Changing a minibinder against a PRC-barrel protein

The target is a PRC-barrel domain-containing protein from Nitrososphaerota.

Target sequence: MGKRYFRRDEIVGKDIISDSAIRLGKVKDIGYDAEGKIVLIYDKPGEGGEEAVPSSQIIAFGDVVLVKSSAIVKTPPMTSPSSEKVCPNCGKVNAPDMIYCTSCGSKLGG

Starting binder sequence: SMSAKDFLAMAARYRREFRAIEAEAKRTDDYARIIRKMKRLVTKLQRLMRQVDAQLRGKDRRMVERAISAVITPLALTRRRVAKAKMNQ

Modelled complex:
């Protein structure tokens, strides 16, 4: 049986886990975006700093905070000039010297 | 202390426990009992995750986190579904 509502202290510290079984982190704080909608703040692993999960990406509060897979920030290595480039739009692997994805035409970072 | 292999073995044991609870849920309408079993299993998985946080780093930690989360995610979804079915009794 679920609760009608959760207090901040019941949510802070809960694991944030996606519906694709990826652990994003633990809730550090609850915040609000510029439109006043709730966001969950967590620390990225390593040197990444804080990230926010918008309310639209939250599936449920419960034993964990369950979020949609689209809430996951895919962060490849920041700079890898000898590595292949993965298109942020379609996911196709491109040669490291390509400026645009050969599949969808999106600009590749880098 | 536990190795990544030991953590994976525990995650596999808890995955089997979850599947047994799922199978039982198909044979009964005692949803309150099923929900209690699922809560106890979630507690075990959360304790295992805290041990991972304390003991593993790097690729080993990520691999084990993924294995534990692969049990937690379907368990959380199933528990919500069973709770909804209980309300409709």
């Amino acid at each position: 049986m679920g609760k009608r509502y959760f207090r901040r202290d019941e949510i802070v510290g809960k694991d944030i886990i996606s519906d694709s079984a990826i652990r994003l982190g633990k809730v550090k704080d609850i915040g609000y975006d510029a439109e006043g909608k709730i966001v969950l703040i967590y620390d990225k692993p390593g040197e990444g700093g804080e990230e926010a999960v918008p309310s639209s990406q939250i599936i449920a509060f419960g034993d964990v905070v369950l979020v949609k897979s689209s809430a996951i920030v895919k962060t490849p290595p920041m700079t890898s000039p000898s590595s292949e480039k993965v298109c942020p739009n379609c996911g196709k692997v491109n040669a490291p010297d390509m400026i645009y994805c050969t599949s969808c035409g999106s600009k590749l970072g880098g | 202390s536990m190795s990544a292999k030991d953590f994976l073995a525990m995650a596999a044991r808890y995955r089997r426990e979850f599947r047994a609870i799922e199978a039982e849920a198909k044979r009964t309408d005692d949803y309150a009992r099923i929900i209690r079993k699922m809560k106890r299993l979630v507690t075990k998985l959360q304790r295992l995750m805290r041990q991972v946080d304390a003991q593993l780093r790097g690729k080993d930690r990520r691999m084990v986190e993924r294995a534990i989360s692969a049990v937690i995610t379907p368990l959380a979804l199933t528990r919500r579904r069973v709770a909804k079915a209980k309300m409709n009794q």

All structures and binding outcomes here are computational predictions, not measurements.

Design 1 makes the changes D53N and R80Q in the starting binder, the first parent. Asp53 in helix 2 forms salt bridges with the target's Arg23 and Lys26, and Arg80 in helix 3 rests on the target's Ala60. Do the changes improve or worsen binding?

Prediction: They worsen it greatly, and the model finds no reliable placement for the binder. Asparagine keeps aspartate's shape but lacks its charge, which probably matters beside two basic residues. The shorter side chain at 80 could also contribute.

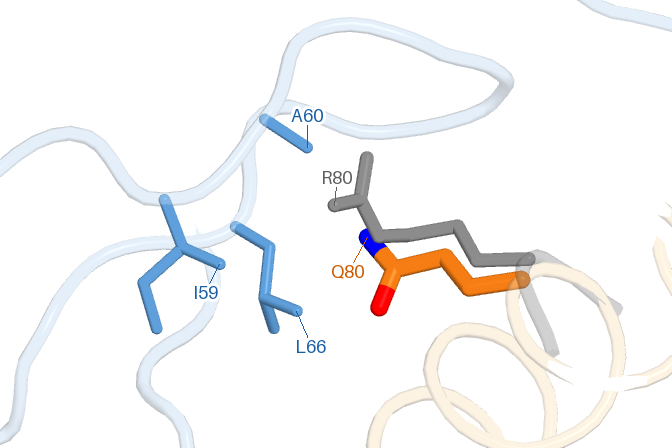
R80Q overlaid on the parent's pose near target Ile59, Ala60 and Leu66, with the old side chain gray, the new one orange and target residues blue. These views use one predicted model apiece and draw its polar contacts as dashes; the text follows the consensus of the predictions, so the two can differ.

Design 2 tries R61E, R66L and T73Y, all in helix 3. Arg61 lies near the like-charged target Arg23, and Arg66 touches target Ile22. Thr73 hydrogen-bonds to the backbone of target Ser18 and sits against Asp19 and Ala21. Should we worry that these changes might wreck binding?

Prediction: Yes, binding is expected to worsen sharply, with no trustworthy pose. Glutamate ought to suit Arg23, but any benefit may be swamped by replacing Arg66 or by forcing a ring into threonine's small space.

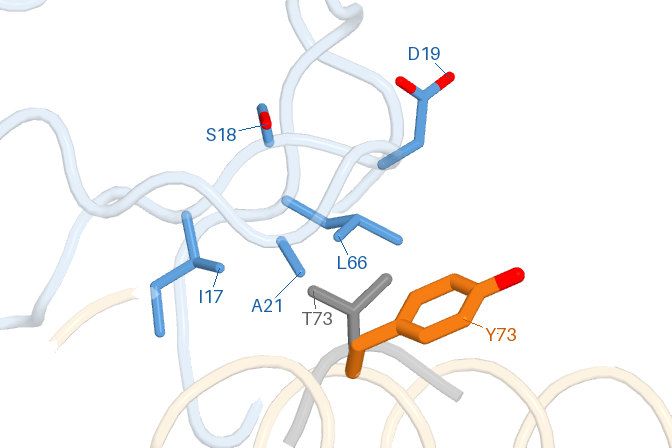
T73Y overlaid on the parent's pose beside target Ser18, Asp19 and Ala21.

Design 3 pairs S69F with T73Y. In helix 3, Ser69 lies against target Ile17 and Ala21, one turn from Thr73 and its bond to target Ser18. Does the pair improve binding, or is it a liability?

Prediction: It is a serious liability. The binder shifts, with Phe69 meeting target Ile17 and Arg23, and Tyr73 meeting target Leu66. Gln46 loses its hydrogen bond to the backbone of target Asp63, and Asp53 loses its salt bridge to target Lys26. Two rings seem too bulky for the original fit.

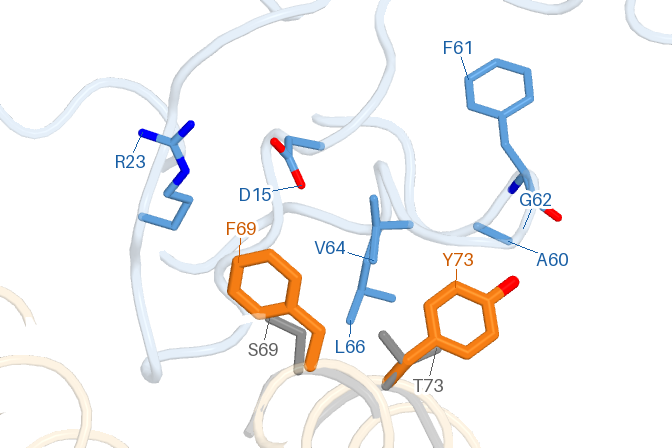
T73Y and S69F near target Arg23, Val64 and Leu66, with the old binder overlaid on the new pose.

Design 4 introduces V42I, A70M and L77I. Val42 in helix 2 touches target Asp63. In helix 3, Ala70 only grazes target Ala21, and Leu77 leans on target Leu66. True or false: these changes make a weaker binder.

Prediction: False, the modelled binding is stronger, and this design becomes the parent. Ile42 and Ile77 keep their predecessors' partners, while Met70 now packs against Ala21. The pose shifts, and Arg66 gains hydrogen bonds to the backbone of target Ser20 and Ala21, although Thr73 loses its bond to target Ser18 and Ile72 leaves target Val64. Methionine's reach plausibly helps, but no change is tested alone.

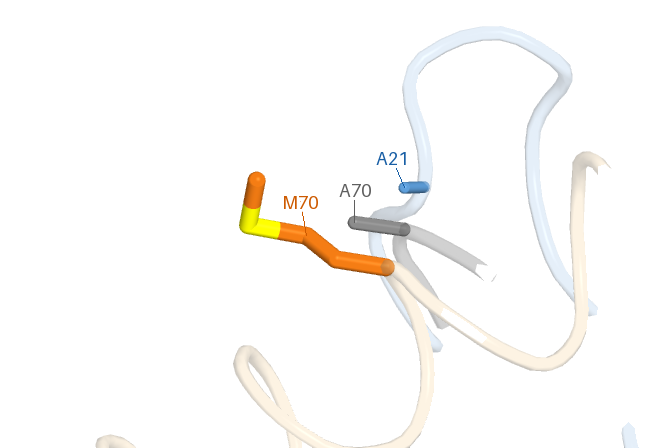
A70M beside target Ala21.

Design 5 applies S69R, M70L and R80W. The parent's Ser69 and Met70 both touch target Ala21, and Arg80 touches target Ala60. How does the variant compare with the parent in affinity?

Prediction: It falls far short, and its placement is uncertain. Arginine at 69 would bring a positive charge near target Arg23, which may repel it. Leucine's shorter reach and tryptophan's bulk are other possible causes.

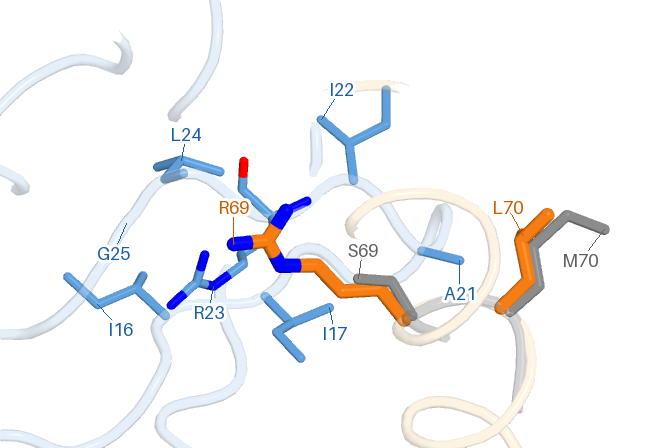
S69R and M70L overlaid on the parent's pose near target Ile17, Ala21 and Arg23.

Design 6 makes I42S and R50K in helix 2. Ile42 sits against target Asp63, while Arg50 has no lasting contact with the target. Can you tell whether binding improves or worsens?

Prediction: It improves, and this design is the new parent. Ser42 hydrogen-bonds to Asp63, and Lys50 still has no steady partner. Lys39 and Gln46 now pack against Asp63, though Gln46 gives up its backbone hydrogen bond. Ile72 regains target Val64, while Ile77 eases away from target Leu66. A small hydroxyl probably suits the carboxylate better than a hydrocarbon does, although R50K may play a part.

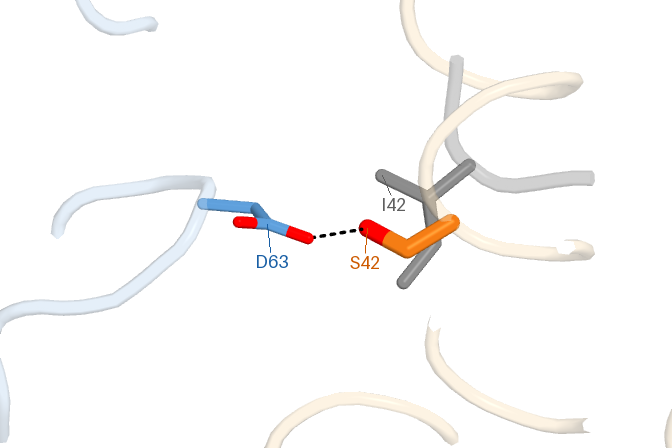
I42S beside target Asp63.

Design 7 combines Q46A, R66M and S69N. Gln46 touches target Asp63, Arg66 bonds to the backbone of target Ser20 and Ala21, and Ser69 touches that same Ala21. Is there reason to fear for binding?

Prediction: Yes, computed binding drops steeply, and no dependable pose emerges. Methionine's side chain cannot donate arginine's hydrogen bonds, and alanine offers Asp63 little surface, so both ends of the interface may suffer.

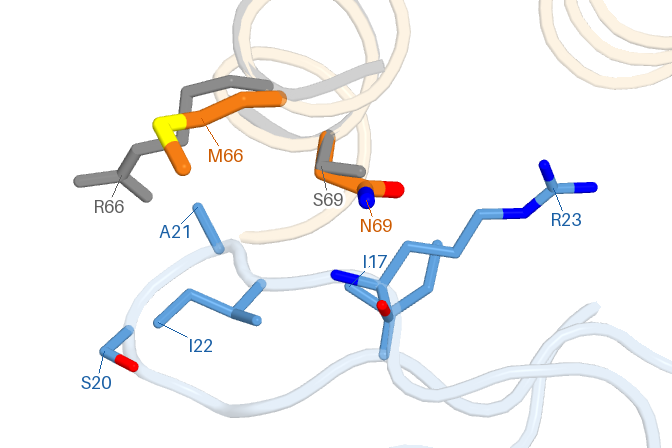
R66M and S69N overlaid on the parent's pose near target Ser20, Ala21 and Arg23.

Design 8 tries R66F and I77K. Arg66 holds the backbone of the target's loop at Ser20 and Ala21, while Ile77 just brushes target Leu66. Are the changes a help to binding or a liability?

Prediction: They are a major liability, leaving the binder without a convincing position. Phenylalanine has no side-chain donors for the loop, and lysine puts a charge by a hydrophobic residue. Either could explain the result.

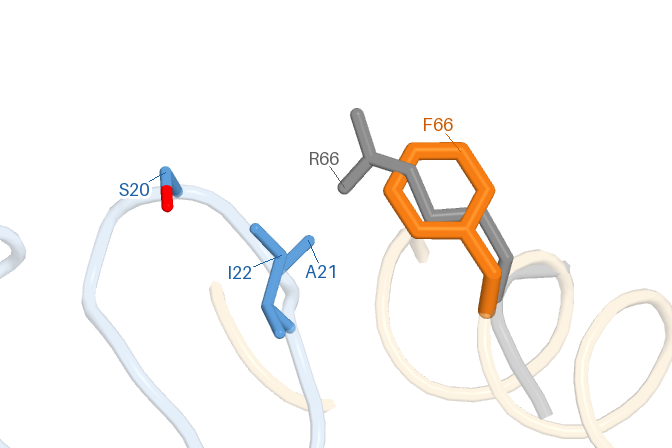
R66F overlaid on the parent's pose beside target Ser20, Ala21 and Ile22.

Design 9 carries K39M, Q46N and R79M. Lys39 in helix 2 and Arg79 in helix 3 each form a salt bridge with target Asp63, which Gln46 also touches. True or false: this variant binds more weakly.

Prediction: True, it is expected to be much weaker, and the model cannot place it with confidence. Methionine offers length without charge, so Asp63 is deprived of both positive partners, the likeliest cause.

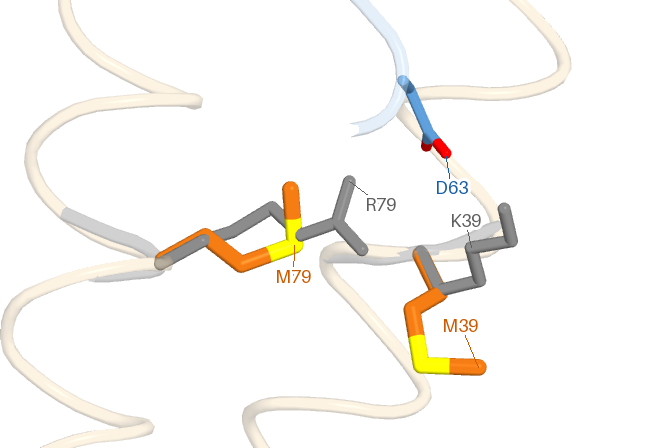
K39M and R79M overlaid on the parent's pose around target Asp63.

Design 10 makes K39Y and R66I. Lys39 pairs with target Asp63, and Arg66 hydrogen-bonds to the backbone of target Ser20 and Ala21. Where does its affinity stand against the parent's?

Prediction: It stands far below, with no reliable pose. Tyrosine cannot form the salt bridge, and isoleucine cannot supply the loop's hydrogen bonds. The two likely costs cannot be separated here.

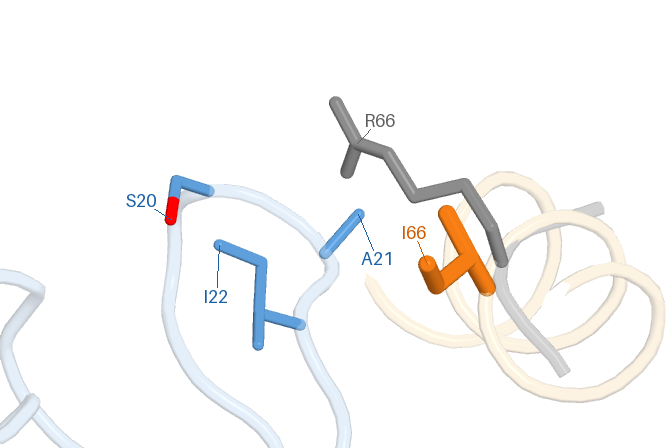
R66I overlaid on the parent's pose beside target Ser20, Ala21 and Ile22.

Design 11 uses M70A and R79L. Met70 rests on target Ala21, and Arg79 forms a salt bridge with target Asp63. Does binding get better or worse?

Prediction: It gets much worse, and the pose is unresolved. Ala70 was compatible with a pose in the starting binder, which casts suspicion on the loss of Arg79's charge. Removing the methionine may add to the damage.

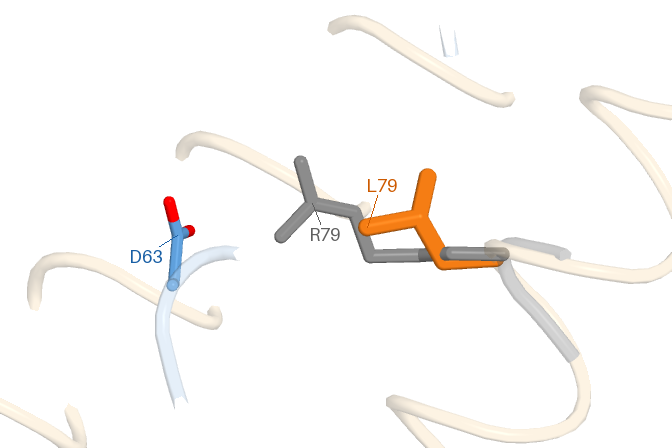
R79L overlaid on the parent's pose beside target Asp63.

Design 12 brings I77T, R79Y and R80W to helix 3. Ile77 scarcely reaches target Leu66, Arg79 pairs with target Asp63, and Arg80 lies on target Ala60. Should we be concerned about binding?

Prediction: Yes, it is predicted to deteriorate badly, with no credible placement. A salt-bridge partner for Asp63 is removed again, and adjacent aromatic rings may be hard to accommodate.

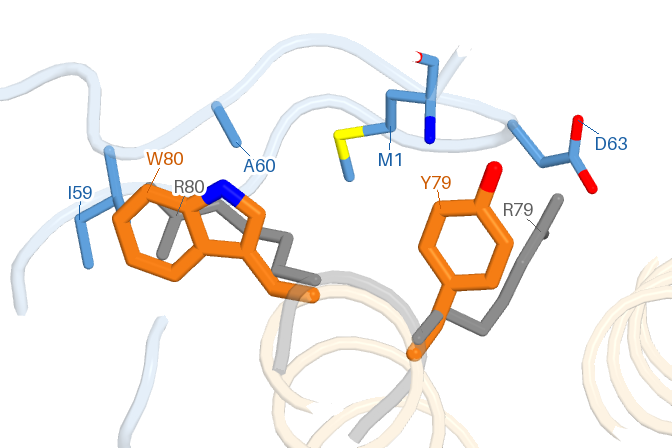
R80W and R79Y overlaid on the parent's pose near target Ile59, Ala60 and Asp63.

Design 13 makes S69M, M70W and T73I. All three parent residues touch target Ala21, and Thr73 also meets target Asp19 and, in this parent, again bonds to the backbone of target Ser18. Do the changes improve binding, or are they a liability?

Prediction: Neither; they look about neutral, and the parent is kept. Met69 spreads across target Ile17, Ala21, Ile22 and Arg23, and Trp70 covers target Ser20 and Ala21. Ile73 touches target Ile17, Asp19, Ala21 and Leu66 but lacks the hydrogen bond. Arg80 gains a bond to the backbone of target Ile59, while Asp53 loses its salt bridge to target Lys26. Extra packing appears roughly to offset the losses.

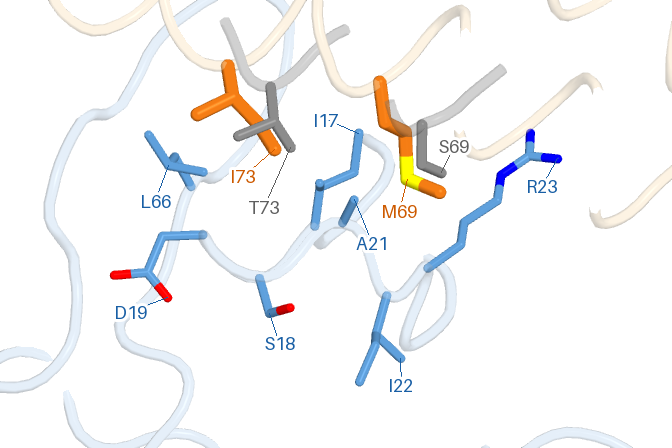
T73I and S69M among target Ile17, Asp19, Ala21, Arg23 and Leu66.

Design 14 combines D53G and S69I. Asp53 bridges to target Arg23 and Lys26, and Ser69 touches target Ala21. True or false: the pair weakens binding.

Prediction: True, modelled binding is weaker. Gly53 has no steady contact, while Ile69 reaches target Ile17, Ala21 and Arg23. The binder shifts, bringing Arg80 onto target Ile59 and taking Met49 off Arg23. The added packing apparently cannot repay the lost salt bridges, and glycine may also loosen helix 2.

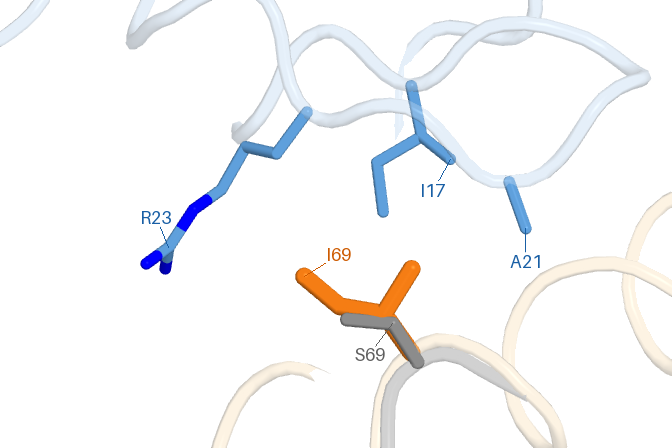
S69I near target Ile17, Ala21 and Arg23, with the old binder overlaid on the new pose.

Design 15 tries S42H, R66N and R80V. Ser42 hydrogen-bonds to target Asp63, Arg66 bonds to the backbone of target Ser20 and Ala21, and Arg80 touches target Ala60. How does its affinity compare with the parent's?

Prediction: It trails by a wide margin, and no firm pose is found. Asparagine can donate hydrogen bonds but may be too short to stand in for arginine. Histidine may crowd Asp63, and valine may not reach Ala60.

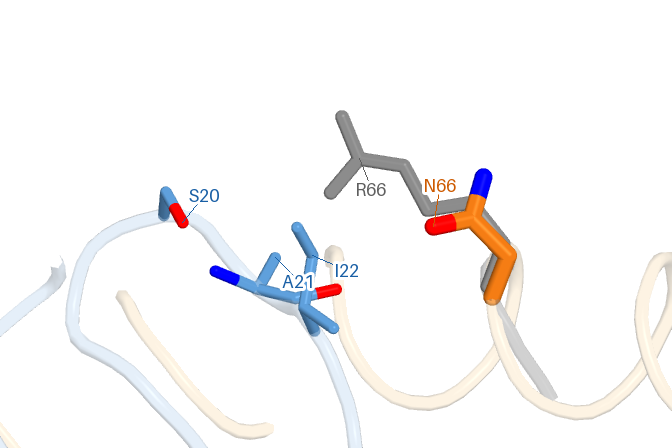
R66N overlaid on the parent's pose beside target Ser20, Ala21 and Ile22.

Design 16 applies Q46Y, T73M and R80M. Gln46 lies against target Asp63, Thr73 bonds to the backbone of target Ser18 and touches Asp19 and Ala21, and Arg80 rests on target Ala60. Will binding improve or worsen?

Prediction: It worsens greatly. Tyr46 finds no stable partner, and Lys39 loses its salt bridge to Asp63. Met73 keeps the packing without the hydrogen bond, and Met80 touches target Ile59 and Ala60. The methionines find surface to cover, so the lost polar contacts seem the likelier cause.

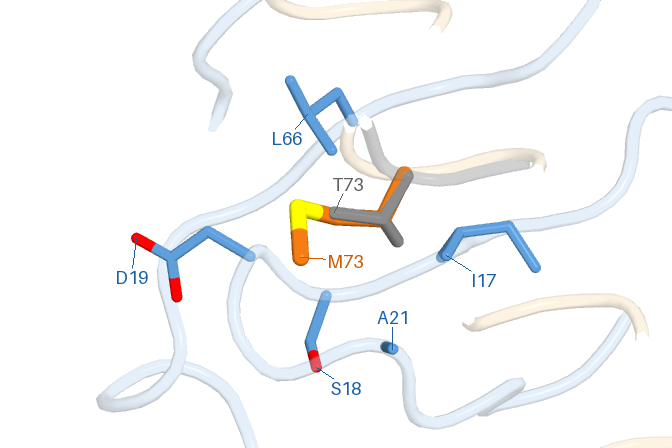
T73M near target Ser18, Asp19 and Ala21.

Design 17 makes K39L and S42N. Lys39 forms a salt bridge with target Asp63, and Ser42 hydrogen-bonds to the same residue. Might these changes wreck binding?

Prediction: Yes, computed binding is far worse, with no dependable placement. Leucine removes the charge, as the other replacements of Lys39 did, and asparagine may not reproduce serine's bonding geometry.

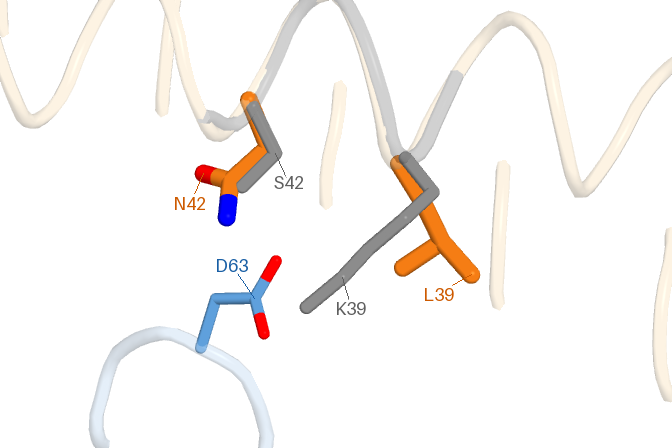
S42N and K39L overlaid on the parent's pose around target Asp63.

The best overall is design 6, which differs from the start by V42S, R50K, A70M and L77I. It is predicted to bind far better than the starting binder, with a confidently modelled interface.

Final binder sequence: SMSAKDFLAMAARYRREFRAIEAEAKRTDDYARIIRKMKRLSTKLQRLMKQVDAQLRGKDRRMVERAISMVITPLAITRRRVAKAKMNQ

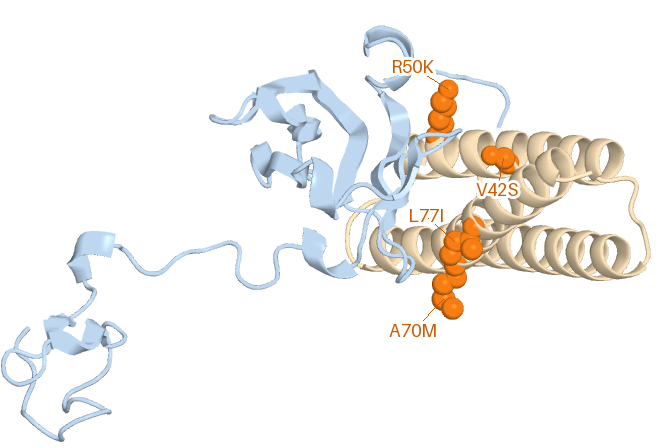
The final complex, with the target pale blue, the binder pale orange and the side chains that differ from the start as orange spheres.

The predictions favor a binder that surrounds target Asp63 with positive charges at 39 and 79, a small hydrogen-bond donor at 42 and glutamine at 46. They favor acidic residues at 53 and 65 facing target Arg23, with Asp53 also reaching Lys26. Along the target's stretch from Ser18 to Ala21, they favor backbone hydrogen bonds from Arg66 and Thr73 and packing from Met70. Ile72 covers target Ile17 and Val64, and Arg80 rests on target Ala60.

Larger nonpolar side chains at 69, 70 and 73 can be tolerated together, without a predicted gain. The predictions argue against paired aromatic rings at 69 and 73, against removing the charge at 39, 53 or 79, and against replacing Arg66 or Arg80. Because every design changes several residues, these preferences are inferences from combinations.